The target is an HPt domain-containing protein.

Target sequence: MSISGSSAGDGSANGVCLPASGDPEDEQQDDSRETVLDLSVLRELEEELGGSGVAHNFARDYISIWEKRFRYLERSVEDNDPDAAMDAALSLKNSALMVGATRLAKLAIEVQRLVKCGDLAGVQQLLPAVARAGALTVRELKLGYLPPDS

Starting minibinder sequence: MEKEEEEKAFELIIIIFKRFMSMYYKRAKKILKELEKFLKDDDGDDDDDEIIEEIREFLRDLKNALENFLEIFDLNIKNEREEERKEEKR

All structures and effects on binding here are computed predictions, presumably reasonable guesses, and none is a measurement.

Q: How does the F20I, N76G mutant compare with the starting binder, the first template?

A: Its predicted affinity is about the same, and the template stays. Binder F20 rests against target N94 and M98, while the smaller I20 only grazes M98. Binder position 76 has little contact either way. New contacts, including binder F69 against target F58, may offset the loss.

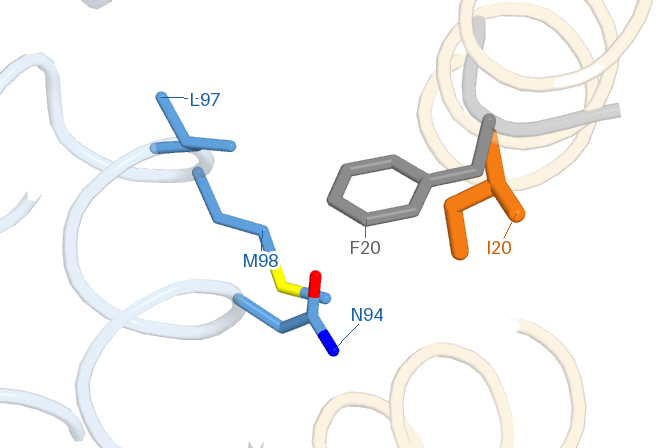
F20I is shown with the old side chain in gray, the new one in orange, and target N94, L97 and M98 in blue. Only one of the repeated predictions is pictured each time, with dashes for its possible hydrogen bonds; a bond that most other predictions lack is treated as absent in the text.

Q: Would E11V with A65K disrupt binding?

A: Yes, predicted binding is severely disrupted, and the mutant cannot be placed reliably on the target. In the template, E11 skims target L49 and A65 sits against target N94. A long, charged lysine may not fit in alanine's place, though either swap could be responsible.

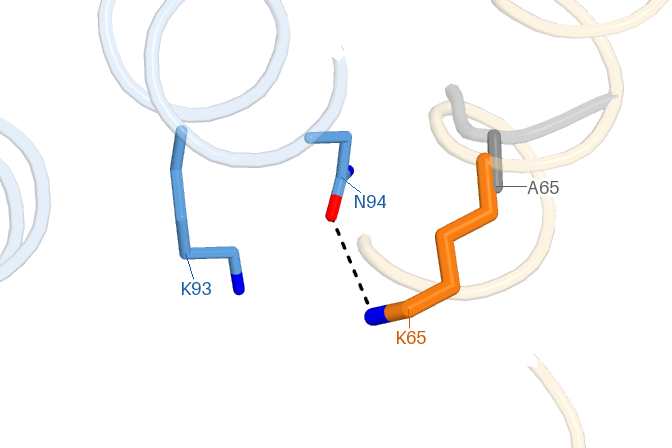
A65K is shown beside target K93 and N94.

Q: Would one expect the E11A, E57V mutant to bind less well than the template?

A: Yes, weaker binding is expected. Binder A11 brushes target L49 much as the glutamate does. Binder E57, however, forms a salt bridge with target K116 that uncharged valine cannot make, a plausible source of the decline.

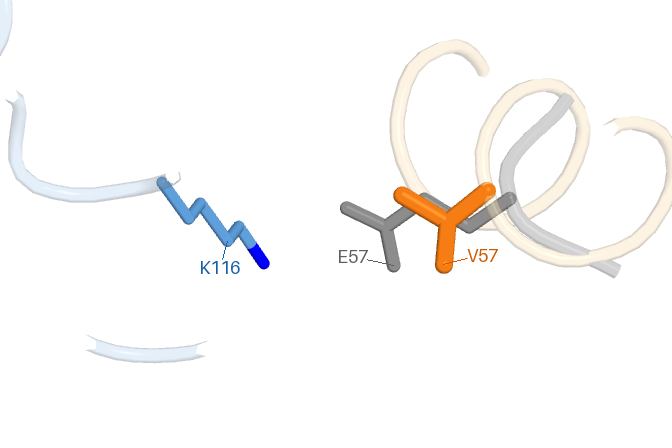
E57V is shown with target K116.

Q: How does the E11W, I15R mutant compare in affinity?

A: It is predicted to fall far short, with no dependable bound arrangement. Binder I15 lies against target L45, E48 and L49, with binder E11 at the edge of this patch. Arginine's charge may suit the leucines poorly, or tryptophan may crowd them.

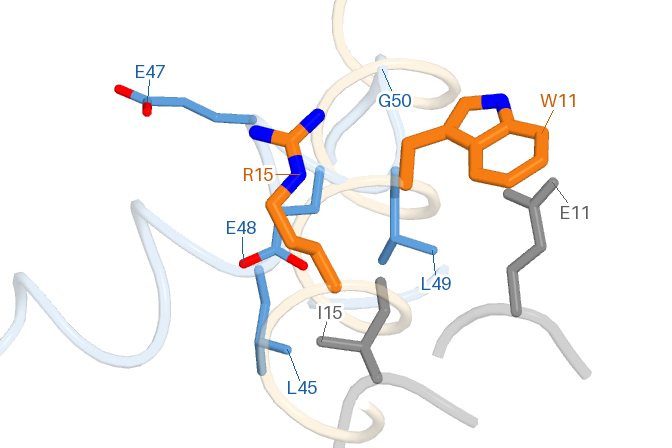
I15R and E11W are overlaid on the template's pose near target L45, E48 and L49.

Q: Would F38I with I72F disrupt binding?

A: No, predicted binding improves, and this mutant becomes the template. Binder I72 touches target F58, whereas F72 also reaches target D61, Y62, I65, S95 and M98. The larger ring plausibly fills this partly aromatic hollow better. Binder position 38 stays off the target, but a contribution from it cannot be excluded.

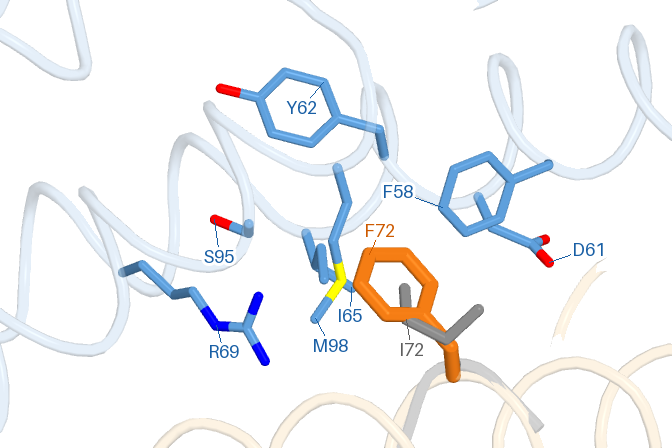
I72F is shown among target F58, D61, Y62, I65, S95 and M98.

Q: Should one anticipate weaker binding from D42K with I77M?

A: Yes, much weaker binding is anticipated. Neither binder position, 42 in a loop or 77 in the second helix, has lasting contact with the target before or after. Binder E71 loses its salt bridge to target K68, but the contacts do not explain how the swaps cause this.

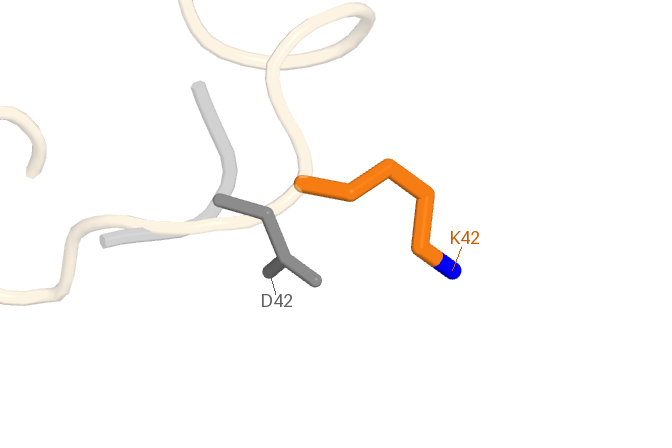
D42K is shown with no target residue close enough to draw.

Q: How does the L12Y, R60K mutant stand against the template?

A: Its predicted binding is far poorer, and its placement is uncertain. Binder L12 nestles among target L49, V54 and F58, where tyrosine may be too bulky. Binder R60 pairs with target D83 and D87, and lysine keeps the charge but lacks arginine's broad hydrogen-bonding head. Either change could matter.

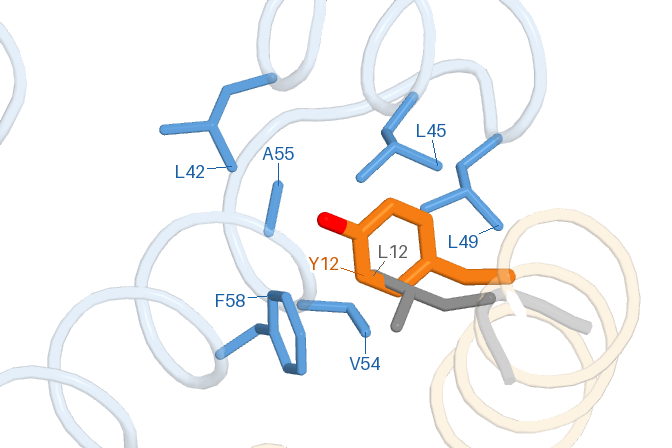
L12Y is overlaid on the template's pose among target L45, L49, V54, A55 and F58.

Q: Would E57D with N68D interfere with binding?

A: Yes, modelled binding suffers badly, and no convincing complex emerges. Shortening binder E57 may strain its salt bridge to target K116. Binder N68 hydrogen-bonds to target R69 and touches target M98, so aspartate may place a charge in a partly buried spot.

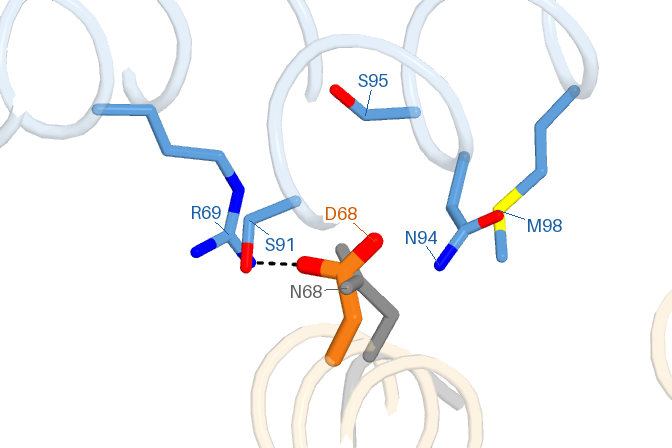
N68D is shown with target R69, S91, N94, S95 and M98.

Q: Would one expect the A9F, L75M mutant to bind less well?

A: No, better binding is expected, and both swaps join the template. Binder F9 lies against target V54, which alanine hardly reaches. Binder M75 keeps leucine's contact with target D61 and also meets target I65. Both add hydrophobic contact, and their shares of the gain are unknown.

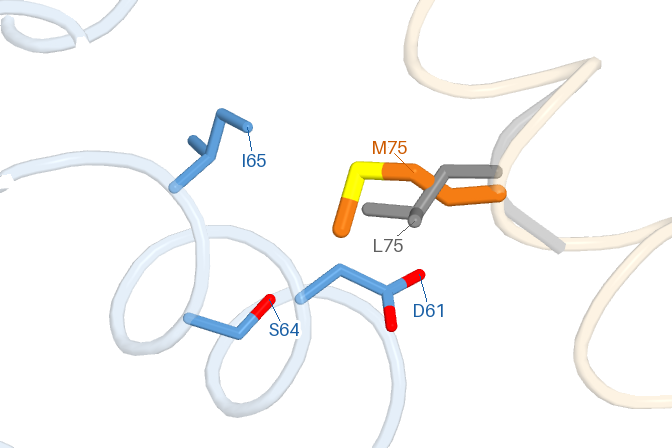
L75M is shown near target D61, S64 and I65, with the old binder overlaid on the new pose.

Q: How does the E54D, N68V mutant compare with this template?

A: It is predicted to outperform the template and takes its place. Binder V68 gives up asparagine's hydrogen bond to target R69 and fits against target S91, S95 and M98, suggesting that compact nonpolar packing suits this site. Binder N76 also replaces N79 in bonding to target D61. Binder position 54 stays clear of the target, though its effect is not tested separately.

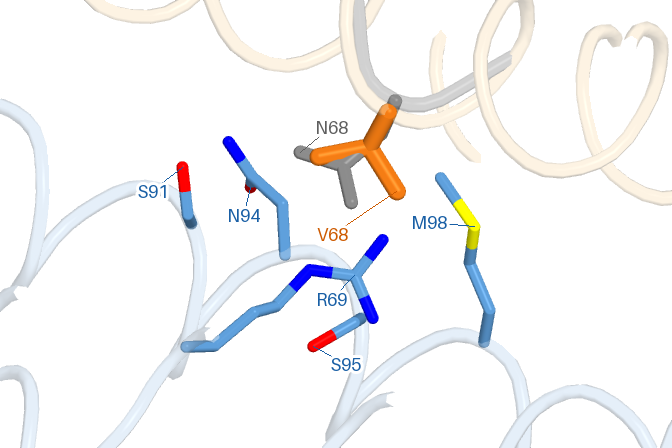
N68V is shown with target R69, S91, S95 and M98.

Q: Would E50N with F69N disrupt binding?

A: Yes, predicted binding weakens. Binder F69 leans on target M98, and the smaller, polar asparagine loses that contact. Binder position 50 is off the interface in both forms, making the missing ring the likelier cause.

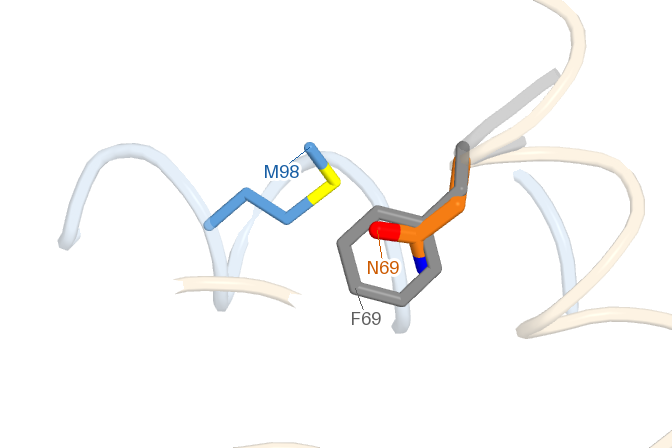
F69N is shown with target M98.

Q: Should one anticipate weaker binding when F69N comes with D41N instead?

A: Yes, far weaker binding is anticipated. Binder N69 only grazes target M98, and binder F20 again loses target L97. Position 41, in a binder loop, has no stable target contact, so the larger drop is not explained by its contacts.

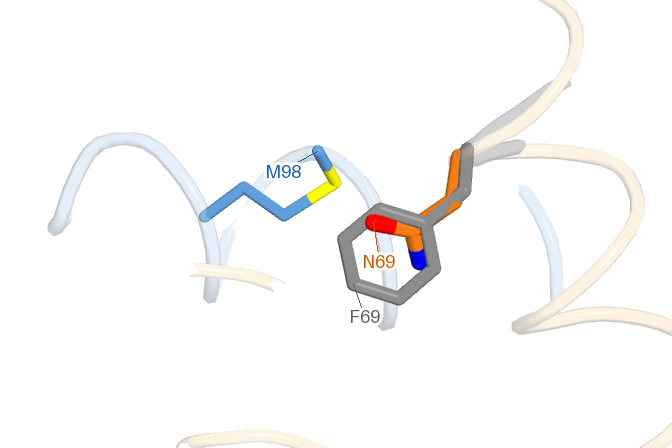
F69N in this mutant is shown beside target M98.

Q: How does the I15F, A65L mutant compare in affinity?

A: It falls far short in the prediction. Binder F15 keeps target L45 but trades E48 and L49 for V41 and E44. Binder L65 presses on target N94 and M98, which alanine only skims. Binder K8 and L12 both lose their hold on target L49, suggesting that the added bulk displaces the first helix.

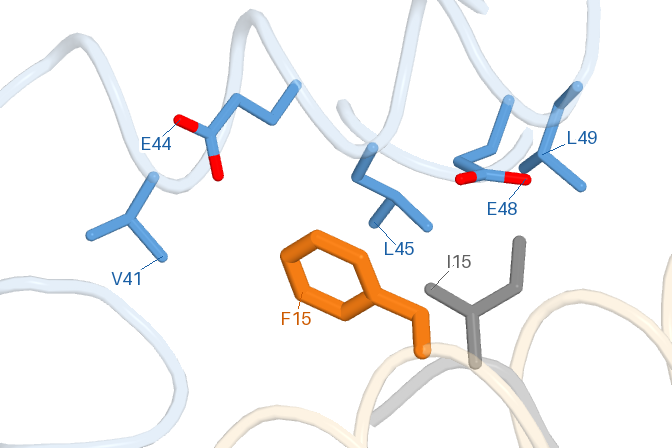
I15F is shown with target V41, E44, L45, E48 and L49.

Q: Would L12G with R19K disturb binding?

A: Yes, computed binding drops sharply. Binder L12 covers target L49, V54, A55 and F58, and glycine leaves that hydrophobic patch nearly bare and may loosen the helix. Binder K19 keeps arginine's salt bridge to target E44 and also pairs with E48, which does not rescue the mutant.

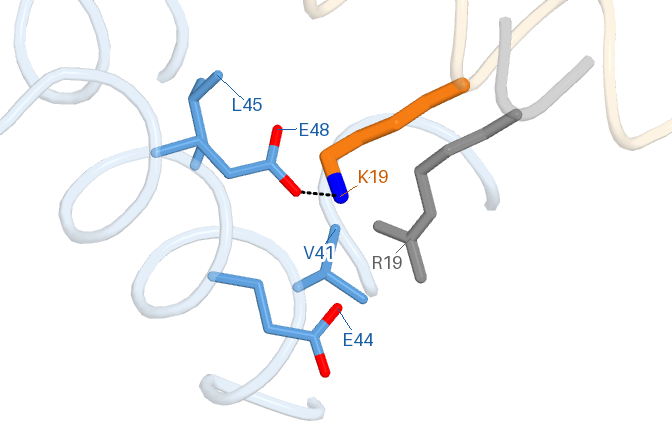
R19K is shown near target V41, E44, L45 and E48.

Q: Would one expect the E34R, E50N mutant to bind less well?

A: No, comparable binding is expected, and the template stays. Neither binder position engages the target before or after, although binder N76 loses its hydrogen bond to target D61. The tolerance of E50N here supports F69N as the source of their earlier joint decline.

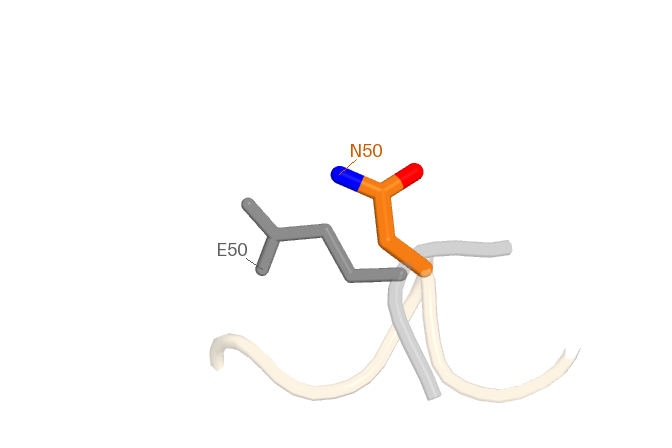
E50N is shown with no target residue within drawing distance.

Q: How does the L12M, D61Y mutant stand against the template?

A: Its predicted affinity is far lower. Binder M12 keeps most of leucine's contacts, exchanging target A55 for L45. Binder Y61 still touches target L90 but loses aspartate's salt bridge to target K93 and hydrogen bond to N94. That polar loss seems the likelier cause, though it is not isolated.

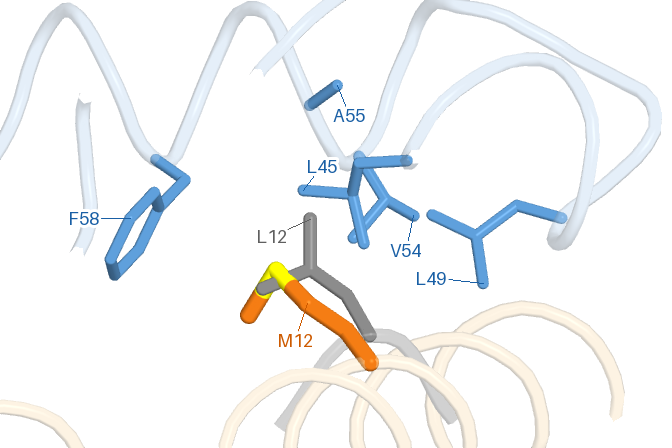
L12M is shown among target L45, L49, V54, A55 and F58.

Q: Would F20I with V68T disrupt binding?

A: Yes, a large loss is predicted. Binder F20 now spans target N94, L97 and M98, while I20 reaches only M98. The more polar binder T68 loses valine's contact with target S91, and binder I16 and F69 come away from target M98. Thinner packing around this methionine may explain the result.

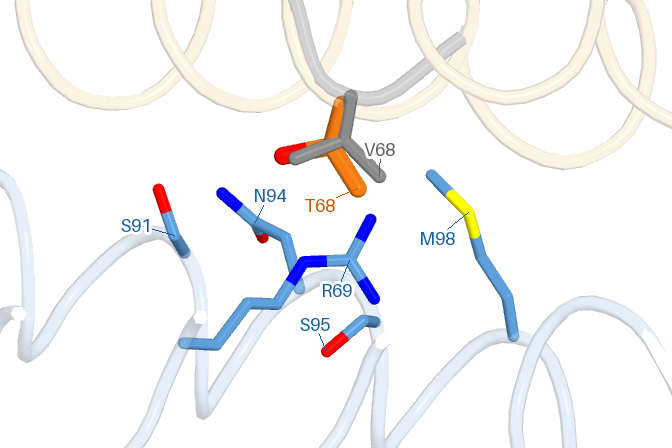
V68T is shown with target R69, S91, N94, S95 and M98.

Q: Should one anticipate weaker binding when V68T comes with I16L?

A: Yes, weaker binding is anticipated, though less severely than with F20I. Binder L16 keeps isoleucine's contacts with target L45, F58 and M98, while binder T68 again loses target S91. Threonine's hydroxyl may be a poor substitute for valine's methyl group here.

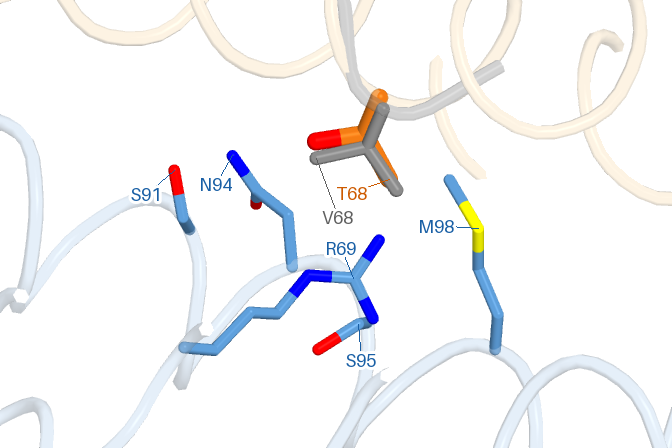
V68T in this mutant is shown beside target S91, S95 and M98.

Q: How does the E5Y, F20I mutant compare with the template?

A: It falls short in predicted affinity. Unlike the glutamate, binder Y5 reaches target V54 and hydrogen-bonds to target N57. But binder I20 loses target N94 and L97, and binder I16 and F69 again lose target M98. F20I is tolerated alongside N76G in the starting binder, so any cost seems to depend on its surroundings.

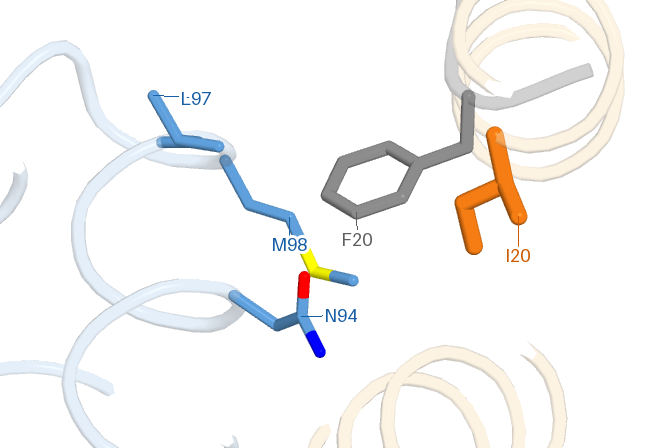
F20I is shown with target N94, L97 and M98.

The best design overall carries A9F, F38I, E54D, N68V, I72F and L75M, and is predicted to bind far better than the start.

Final sequence: MEKEEEEKFFELIIIIFKRFMSMYYKRAKKILKELEKILKDDDGDDDDDEIIEDIREFLRDLKNALEVFLEFFDMNIKNEREEERKEEKR

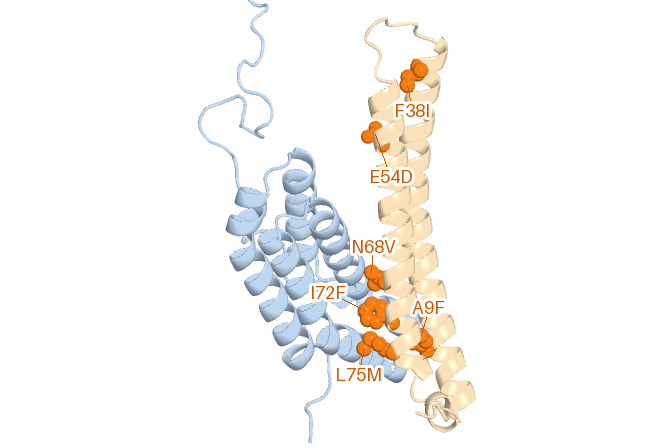
The final complex shows the target in pale blue and the binder in pale orange, with side chains that differ from the start as orange spheres.

On the binder's first helix, the predictions favor medium-sized aliphatic side chains, L12, I15 and I16, over the patch formed by target L45, L49, V54 and F58. Nearby, they favor the rings of binder F20 and F69 and the compact, nonpolar V68 around target M98. Binder F72 suits the hollow by target F58 and Y62, binder M75 lies against target I65, and a ring is accommodated at binder position 9. Because the swaps come in pairs, these individual preferences are inferences.

The favored designs also keep complementary polar residues along the second helix: binder E57 for target K116, binder R60 for target D83 and D87, binder D61 for target K93, and binder E71 for target K68 and R69. Binder N64, never varied, hydrogen-bonds to target S91 and N94.

The predictions disfavor mutants that put glycine or tyrosine at binder position 12, enlarge 15 or 65, replace V68 or F69 with polar residues, or remove the acids at 57 and 61. Swaps away from the interface also call for care, since mutants altering the binder's loop residues D41 or D42 are predicted to bind far less well.